# Fitting a nanobody to an acidic patch on a cupin protein

A surface that mixes acidic side chains with greasy ones poses an awkward chemical problem. Covering the hydrophobic groups is favorable, but covering a carboxylate strips away its water, and a binder has to offer something in return. The site here, on a cupin domain-containing protein from Gilvimarinus, presented that mixture across its strands and neighboring loops.

The target sequence: MSFHVIMSKVQNCSILTRSGEPETVEIGVVGWTLQTMNDSGVSLLVLRAEPEADYFAMHTSDEAWLAYVIKGCATLIAGSEPDDITDGIDCYAGDFITFDASTPHAWQTDGHSFEVVLAKLAA

The starting nanobody: QVQLVETGGGLVQTGGSLRLSCKASGRLSAPGRIGWFRQAPGKERDFVAKIRWVGTLTTYADSVKGRFTISRDNASNMVYLLMNNLKPEDTAVYYCAADDNGNGPGLRPEDYDYWGQGTQVTVSS

Predicted structure:
């Protein structure tokens, strides 16, 4: 026979605590915000676009990501160079997207709001 | 530089249909988009519909939803506006416009850098 006693402080309990506030990262694109949370070996990003958002031009990440679209829609644009467009895929709320490391991509919301959560995948 | 030429305007009876065409010459980039605007006499240019050059996302003004369809053919650099169930209030000069940077929502004339000369659509009762 065994029992377990859980003793915790609401605000500072290591069992029932938060890691802190998400970090807001400036990405320099009008209408876009990025929040990050890193805790317990898990990295999450939340990327949001307002309807007024500008084109989020071609960029890459050294990491692989799994993305889930929370709200709205956007076109995911792929290409090797800013002027060398090879593909575009419309993404809607409920879609899953995977990004291999170092995959060039851009986001075009075109007046639609958009919100996506991304989880870093293991190497 | 992008040049735009609209065709397909004309006179049509209420309830009729027309298809407008916009030929784009020059190169549009990945964030590029083509929009249709219309201007009735004494009015501002009003947004009608837009389509992205990459992807298939479209946007319509509330007054035309369900009646108008925008589409594109990138091989021929054409954008089309199919207008069904036309009403007298659709009477206007229709303009094709292009934007090559993708910035902003693309719903206002000032969001677009290139404009065609316009084509008249007249809907008679």
């Amino acid at each position: 026979m065994s029992f377990h006693v859980i003793m915790s402080k609401v605000q500072n309990c290591s069992i029932l605590t938060r890691s802190g506030e998400p970090e807001t990262v400036e990405i320099g694109v009008v209408g876009w915000t990025l929040q990050t949370m890193n805790d317990s070996g898990v990295s999450l990003l939340v990327l949001r676009a307002e309807p007024e958002a500008d084109y989020f031009a071609m960029h890459t990440s050294d990491e692989a990501w799994l993305a889930y679209v929370i709200k709205g829609c956007a076109t995911l644009i792929a290409g090797s160079e800013p002027d060398d467009i090879t593909d575009g895929i419309d993404c809607y709320a409920g879609d899953f997207i995977t990004f291999d490391a170092s995959t060039p991509h851009a986001w075009q919301t075109d007046g639609h709001s958009f919100e996506v959560v991304l989880a870093k995948l293991a190497a | 530089q992008v040049q735009l030429v609209e065709t397909g305007g004309g006179l049509v009876q209420t309830g009729g249909s027309l298809r407008l065409s916009c030929k784009a010459s020059g190169r549009l980039s990945a964030p590029g988009r083509i929009g249709w605007f219309r201007q009735a006499p004494g009015k501002e240019r009003d947004f009608v519909a837009k389509i992205r050059w990459v992807g298939t996302l479209t946007t319509y003004a509330d007054s035309v939803k369900g009646r108008f369809t925008i589409s594109r053919d990138n091989a021929s650099n054409m954008v089309y506006l199919l207008m069904n169930n036309l009403k007298p209030e659709d009477t206007a000069v229709y303009y094709c416009a292009a934007d090559d940077n993708g910035n902003g929502p693309g719903l206002r004339p000032e969001d677009y850098d290139y404009w065609g000369q316009g084509t008249q659509v007249t809907v008679s009762s």

All structures and outcomes here were predicted rather than measured, so real binding may differ. Residues are numbered sequentially along each chain, not by an antibody convention.

At the start, the nanobody's CDR1 loop rested against target Tyr55, Ile77 and Ile85. CDR2 lay across the strands around target Cys73 and Asp90, while CDR3 met the loop holding target Glu52 and Asp54. Binder Arg33, Lys50 and Arg52 formed salt bridges with target Asp110. In each round, a script made substitutions in the best design so far, called the baseline.

## Round 1: L57F and P105I

The binding outlook for L57F with P105I was likely negative. In the baseline, binder Leu57 nestled against target Cys73, Ala74, Asp90 and Tyr92, and binder Pro105 leaned on target Glu52. The variant could not be placed reliably on the target, leaving no new contacts to inspect. Either bulkier side chain may have fitted poorly, and neither was kept.

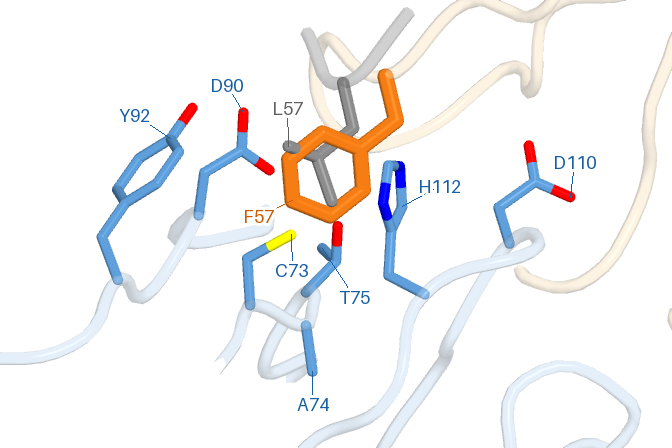
L57F beside target Cys73, Ala74, Asp90 and Tyr92, with the old side chain in gray, the new one in orange and target residues in blue. Dashes in these pictures mark polar contacts in a single prediction; the text counts only contacts that most of the models share.

## Round 2: R52Y

With R52Y in place, predicted binding was far weaker than for the baseline. Binder Arg52, in CDR2, had hydrogen-bonded to target Thr75 and the backbone of target Gln108, besides pairing with target Asp110. The tyrosine variant gave no trustworthy arrangement of the complex. A broad, rigid ring may have been hard to accommodate where a flexible chain had been, and arginine stayed.

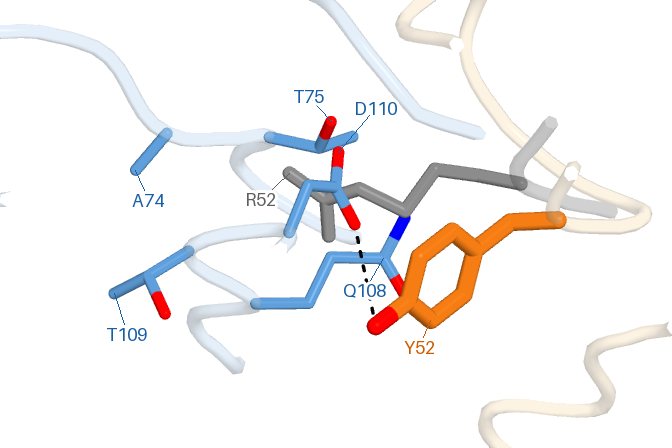
R52Y with target Thr75, Gln108 and Asp110.

## Round 3: G102A and P105S

The predicted affinity of the G102A and P105S variant came out behind the baseline. In CDR3, binder Gly102 had made a backbone hydrogen bond to target Gln108, and Pro105 had touched target Glu52. How the variant would sit was uncertain. Glycine permits unusual backbone angles and proline restricts them, so either replacement could have reshaped the loop. Both were dropped.

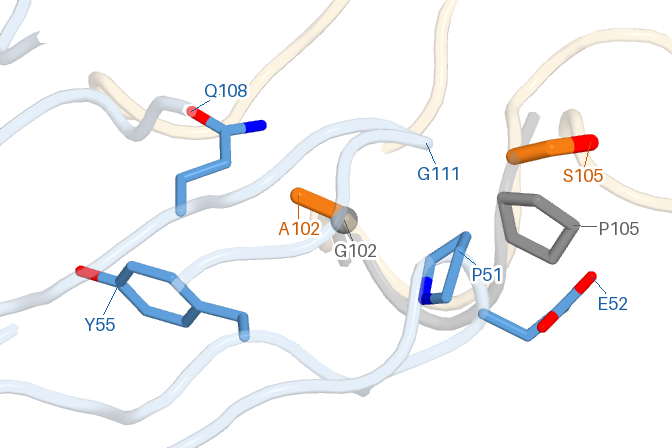
G102A and P105S with target Glu52, Tyr55 and Gln108.

## Round 4: N103S

For N103S, the binding outlook was likely neutral. Binder Asn103, in CDR3, had rested on target Asp54 and hydrogen-bonded to the backbone of target Tyr55, whereas the shorter serine only grazed Asp54. Elsewhere, binder Ala30 gained contact with target Tyr55 and binder Val54 with target Ile77, while binder Leu57 traded packing against target Asp90 and Tyr92 for His112. Gains and losses may have cancelled, and the baseline stood.

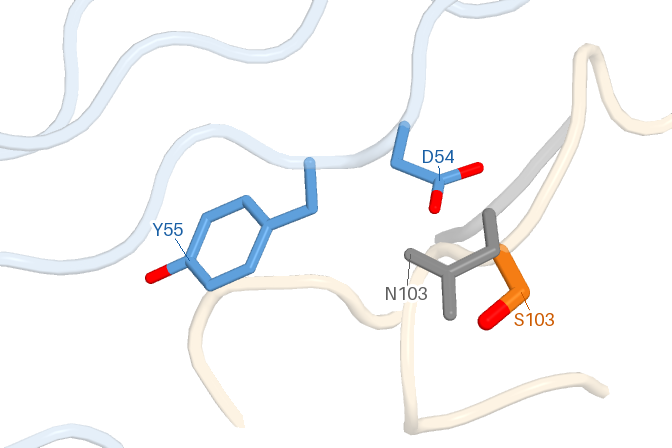
N103S beside target Asp54 and Tyr55.

## Round 5: N103K

With N103K in place, binding was predicted to be stronger than for the baseline. Like serine, lysine gave up the hydrogen bond to target Tyr55 and only brushed target Asp54. Binder Ala30 and Val54 again picked up target Tyr55 and Ile77, although binder Lys50 lost its salt bridge to target Asp110.

Those packing gains had not been enough with serine, so the contacts did not readily explain the result. A positive charge near the target's acidic loop may have helped at a distance. N103K entered the baseline.

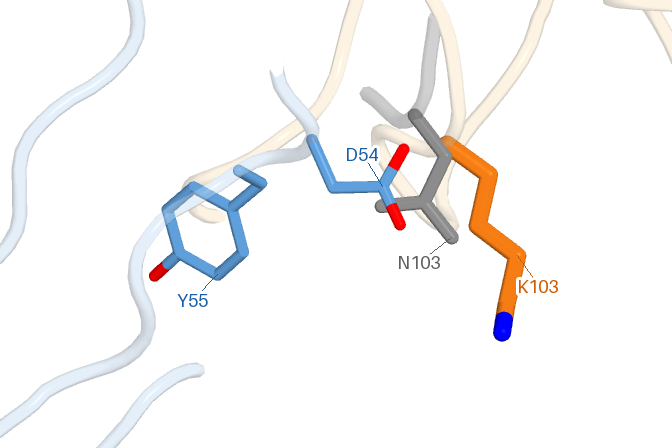
N103K beside target Asp54 and Tyr55.

## Round 6: R52L

Set against the new baseline, the computed affinity of the R52L variant came out ahead. Leucine preserved arginine's packing against target Gln108 and Asp110 but surrendered its salt bridge. Meanwhile, binder Lys50 recovered its own bridge to Asp110, and the backbone of binder Pro31 gained a hydrogen bond to Gln108.

With binder Arg33 and Lys50 attending to that carboxylate, another positive charge was plausibly dispensable. The contrast with tyrosine, though tested on an earlier baseline, suggested that a compact aliphatic group suited the space. R52L was carried forward.

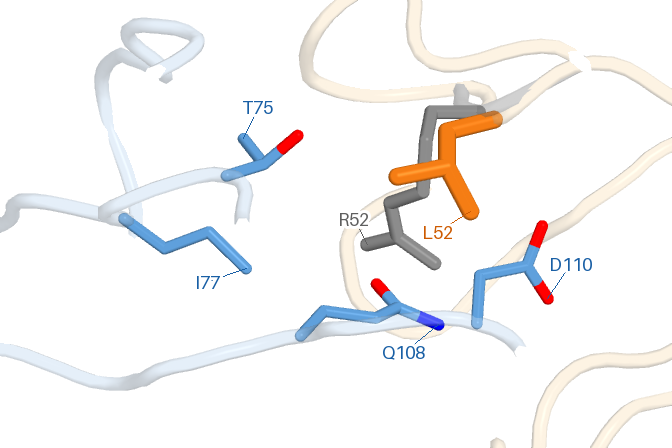
R52L with target Thr75, Ile77, Gln108 and Asp110.

## Round 7: L57I and N101S

Together, L57I and N101S had a likely negative binding outlook. Binder Ile57 still met target Cys73, Ala74 and Asp90, but exchanged Tyr92 for His112. Binder position 101, in CDR3, hardly reached target Tyr55 with either side chain. Moving the branch closer to the backbone at position 57 may have spoiled the fit, though the paired change left that unproven. Neither substitution stayed.

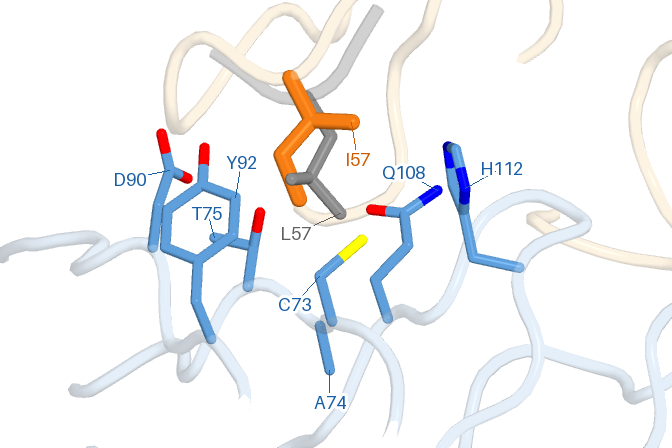
L57I among target Cys73, Ala74, Asp90, Tyr92 and His112.

## Round 8: D99T

With D99T, modelled binding was about the same as for the baseline. Neither aspartate nor threonine at this CDR3 position made a lasting contact with the target. Removing a negative charge can help against an acidic surface, but this one may have been too far from the interface to matter. The binder kept Asp99.

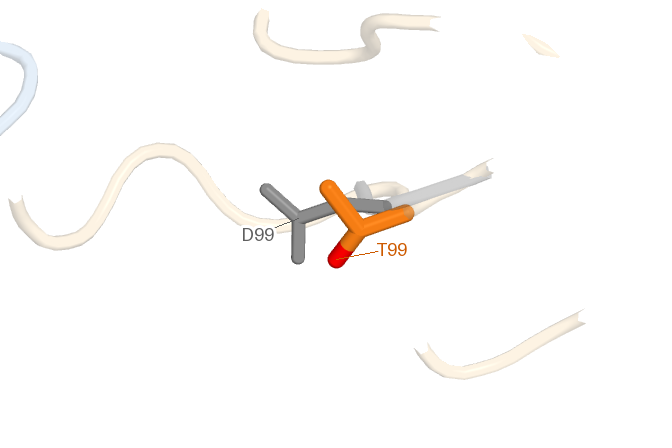
D99T, with no target residue near enough to be drawn.

## Round 9: T56Y and G106A

The expected affinity of the T56Y and G106A variant came out ahead of the baseline. In CDR2, binder Tyr56 retained the backbone hydrogen bond to target Asp90 but lost the one made by threonine's hydroxyl. Binder position 106, in CDR3, had no consistent target contact before or after.

The new contacts appeared elsewhere in CDR2, where Val54 reached target Ile77 and Leu57 added target His112. The benefit may therefore have come from how the loop settled, although neither substitution could be credited alone. Both joined the baseline.

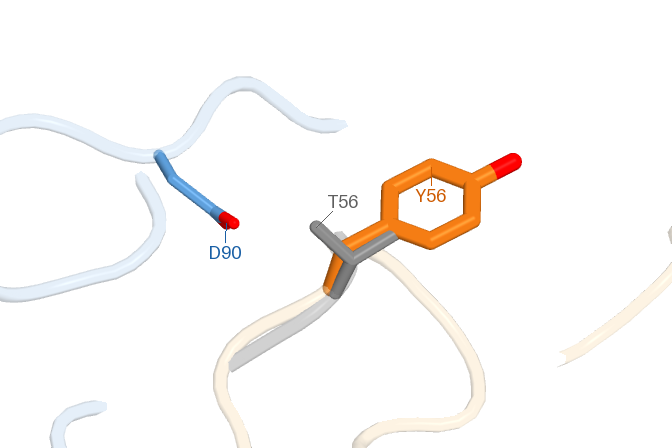
T56Y beside target Asp90.

## Round 10: G104L

The predicted binding outlook for G104L was strongly negative. Binder Gly104 had made a backbone hydrogen bond to target Asp54, and leucine instead pressed against target Glu52 and Asp110. Binder Gly102 also lost its backbone bond to target Tyr55, Lys103 its packing against target Asp54, and Lys50 its packing against target Asp110. Making room for a large side chain probably displaced this stretch of CDR3, so glycine remained.

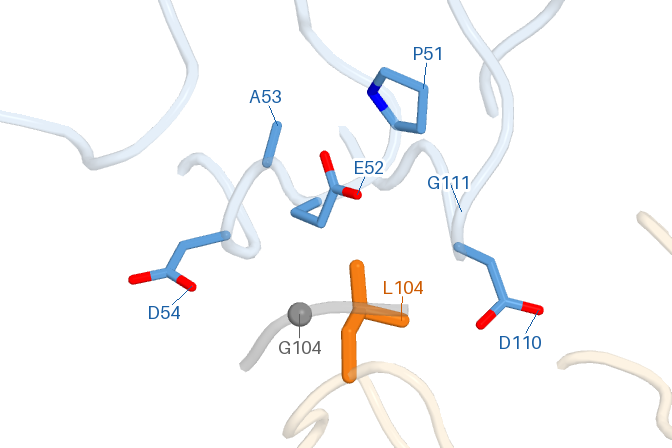
G104L with target Glu52, Asp54 and Asp110.

## Round 11: T58V

With T58V in place, predicted binding roughly matched the baseline. This CDR2 residue hydrogen-bonded to target His112 through its backbone, and valine did the same. The side chains are similar in shape, and threonine's hydroxyl apparently contributed little to the interface. The binder retained Thr58.

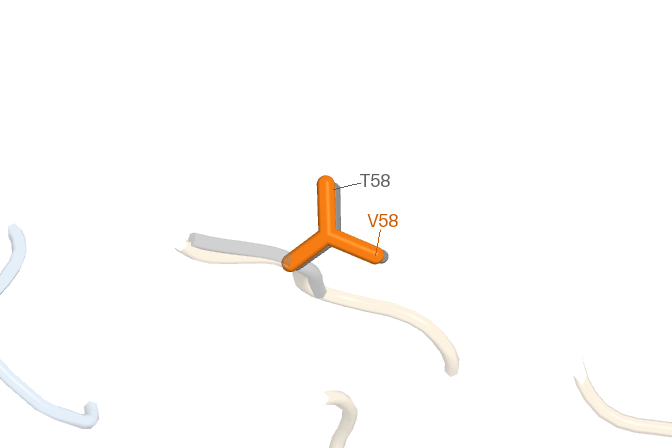
T58V, with no target residue close enough to appear.

## Round 12: Y56T and K103R

In computed affinity, the variant carrying Y56T and K103R fell behind the baseline. Restoring binder Thr56 brought back its side-chain hydrogen bond to target Asp90, yet binder Leu57 lost touch with target His112. Binder Arg103 lay against target Asp54, as lysine had. This was consistent with tyrosine helping its neighbor, but arginine could also have been responsible. The baseline kept Tyr56 and Lys103.

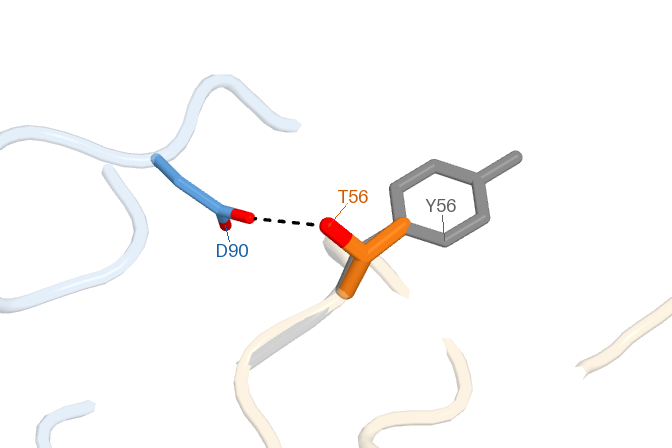
Y56T beside target Asp90.

## Round 13: P31K and Y56H

The binding outlook for P31K plus Y56H was likely negative. Binder Lys31, in CDR1, preserved proline's packing against target Tyr55 and its backbone hydrogen bond to target Gln108. Binder His56 likewise kept the backbone bond to target Asp90. These unchanged contacts offered no explanation, although losing proline's rigidity or tyrosine's larger ring might have mattered. The pair was discarded.

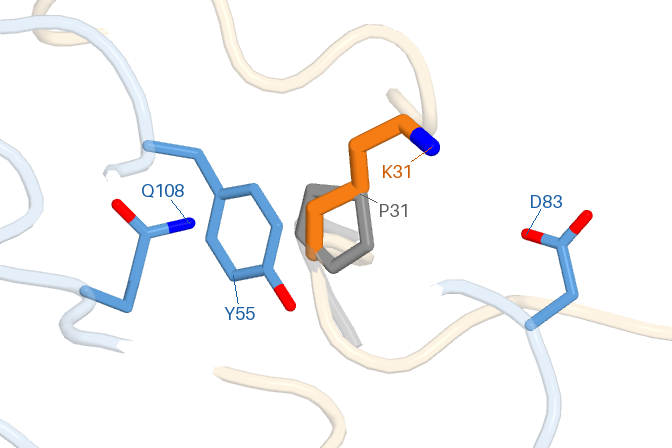
P31K with target Tyr55, Asp83 and Gln108.

## Round 14: R33K

With R33K, binding was expected to be weaker than for the baseline. Lysine at this CDR1 position maintained the salt bridge to target Asp110 and even added packing against it, while binder Lys103 lost its packing against target Asp54. Charge alone seemed insufficient, and arginine's longer reach and flat guanidinium group may have allowed a better overall geometry. Arg33 stayed in the binder.

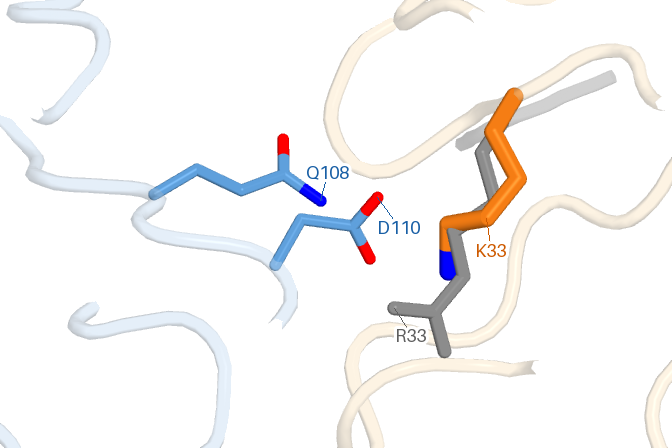
R33K with target Gln108 and Asp110.

## Round 15: L57S

The predicted affinity of the L57S variant came out far behind the baseline. Binder Leu57 had spanned target Cys73, Ala74, Asp90, Tyr92 and His112, while serine merely skimmed Thr75, Asp90 and His112. Backbone hydrogen bonds disappeared too, from binder positions 56 and 57 to target Asp90 and from binder Thr58 to target His112. Leucine's hydrophobic bulk probably anchored this whole segment of CDR2, and it was retained.

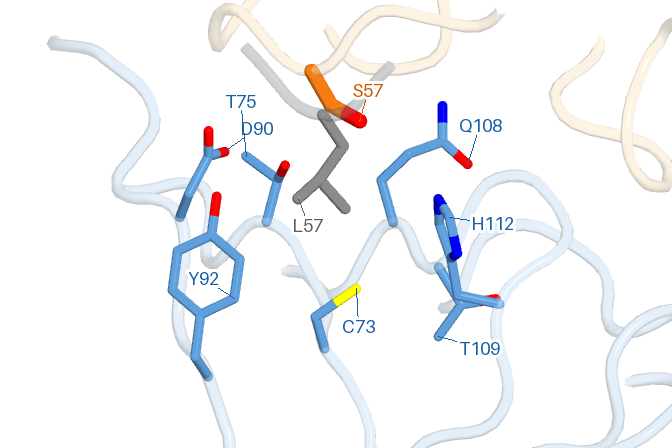
L57S among target Cys73, Thr75, Asp90, Tyr92 and His112.

## Round 16: P31H and P105E

For P31H combined with P105E, the binding outlook was likely negative. Binder His31 held on to target Tyr55 and Gln108, but neighboring Ala30 lost its contact with Tyr55. Binder Glu105 left target Glu52, proline's former partner, for target Pro51 and Gly111. Repulsion between the glutamates was a plausible cause, as was the removal of either proline. Neither substitution was adopted.

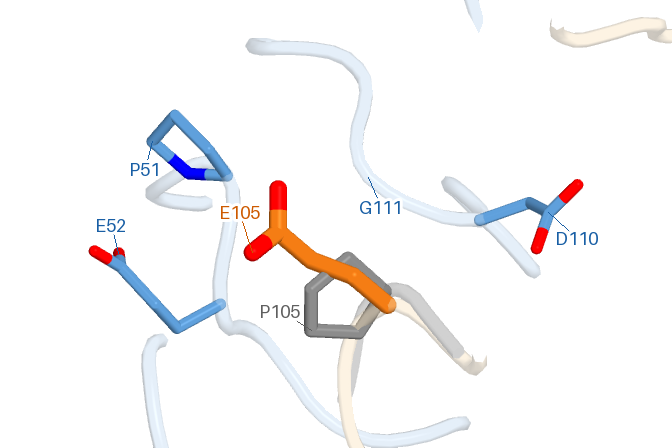
P105E with target Pro51, Glu52, Asp110 and Gly111.

## Round 17: L57V

With L57V in place, modelled binding was much weaker than for the baseline. Binder Val57 kept the backbone hydrogen bond to target Asp90 and still touched Asp90 and His112, but no longer reached target Cys73, Ala74 or Tyr92. Taken with the serine result, this suggested that the position needed length as well as hydrophobicity. The baseline was unchanged.

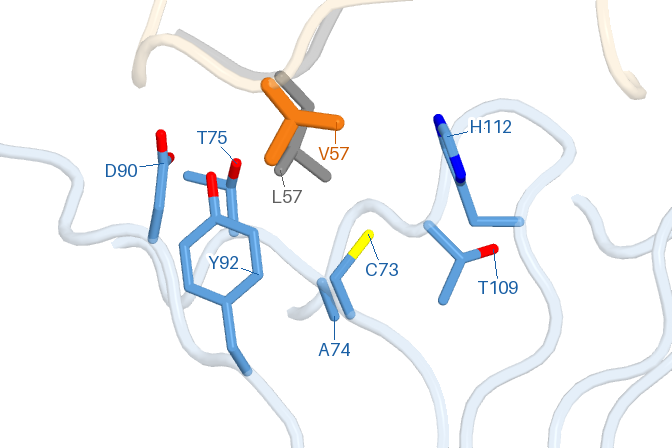
L57V among target Cys73, Ala74, Asp90, Tyr92 and His112.

## Round 18: P105L

The computed affinity of the P105L variant trailed the baseline by a wide margin. Leucine still rested on target Glu52, while binder Arg33 gained packing against target Asp110 and binder Ala30 lost it against target Tyr55. Such modest shifts did not account for so large a drop. Proline's ring may have held CDR3 in a suitable shape, an idea consistent with the earlier paired substitutions at this position. Proline was kept.

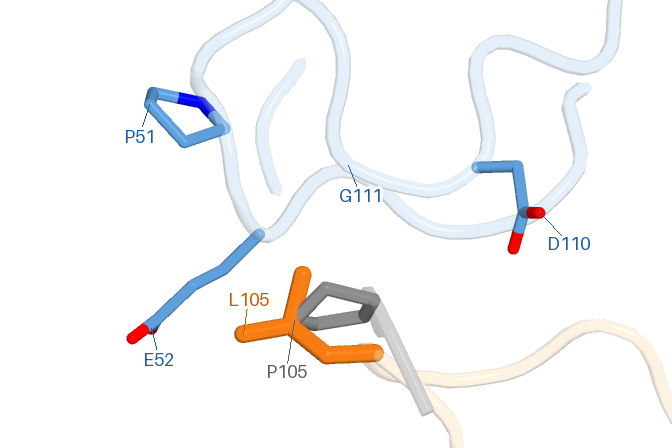
P105L with target Pro51, Glu52, Asp110 and Gly111.

## The final design: R52L, T56Y, N103K and G106A

The best design was the baseline established in round 9, carrying R52L, T56Y, N103K and G106A. It was predicted to bind far better than the starting nanobody, and its interface was modelled with confidence.

The final sequence: QVQLVETGGGLVQTGGSLRLSCKASGRLSAPGRIGWFRQAPGKERDFVAKILWVGYLTTYADSVKGRFTISRDNASNMVYLLMNNLKPEDTAVYYCAADDNGKGPALRPEDYDYWGQGTQVTVSS

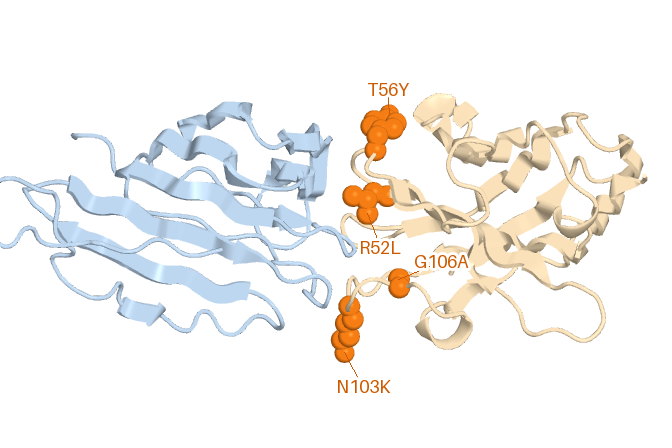
The whole final complex, with the target in pale blue, the binder in pale orange and side chains that differ from the start as orange spheres.

## What this target wants from a binder

In CDR2, the predictions favored leucine at position 57, reaching across target Cys73, Ala74, Asp90, Tyr92 and His112 while the surrounding binder backbone hydrogen-bonded to Asp90 and His112. Serine and valine were very costly there, and isoleucine and phenylalanine each appeared in a losing pair. Binder Ala30, Pro31 and Val54 covered the hydrophobic surface of target Tyr55, Ile77 and Ile85. Binder Tyr56 and Ala106 were favored together, with their separate contributions unresolved.

Around target Asp110, the preferred arrangement was binder Arg33 and Lys50 supplying charge, with Leu52 supplying packing. Near target Asp54, lysine at binder position 103 was predicted to do better than asparagine, whereas serine made little difference. The adjoining CDR3 residues fared best as Gly104 and Pro105, probably because they let the loop's backbone lie close against the target.

The predictions argued against shortening binder Leu57, putting tyrosine at position 52, exchanging Arg33 for lysine, or adding bulk at positions 104 and 105. Overall, they favored well-fitted aliphatic side chains on the strands, selectively placed positive charges beside the acidic loops, and a binder backbone that kept its hydrogen bonds to the target.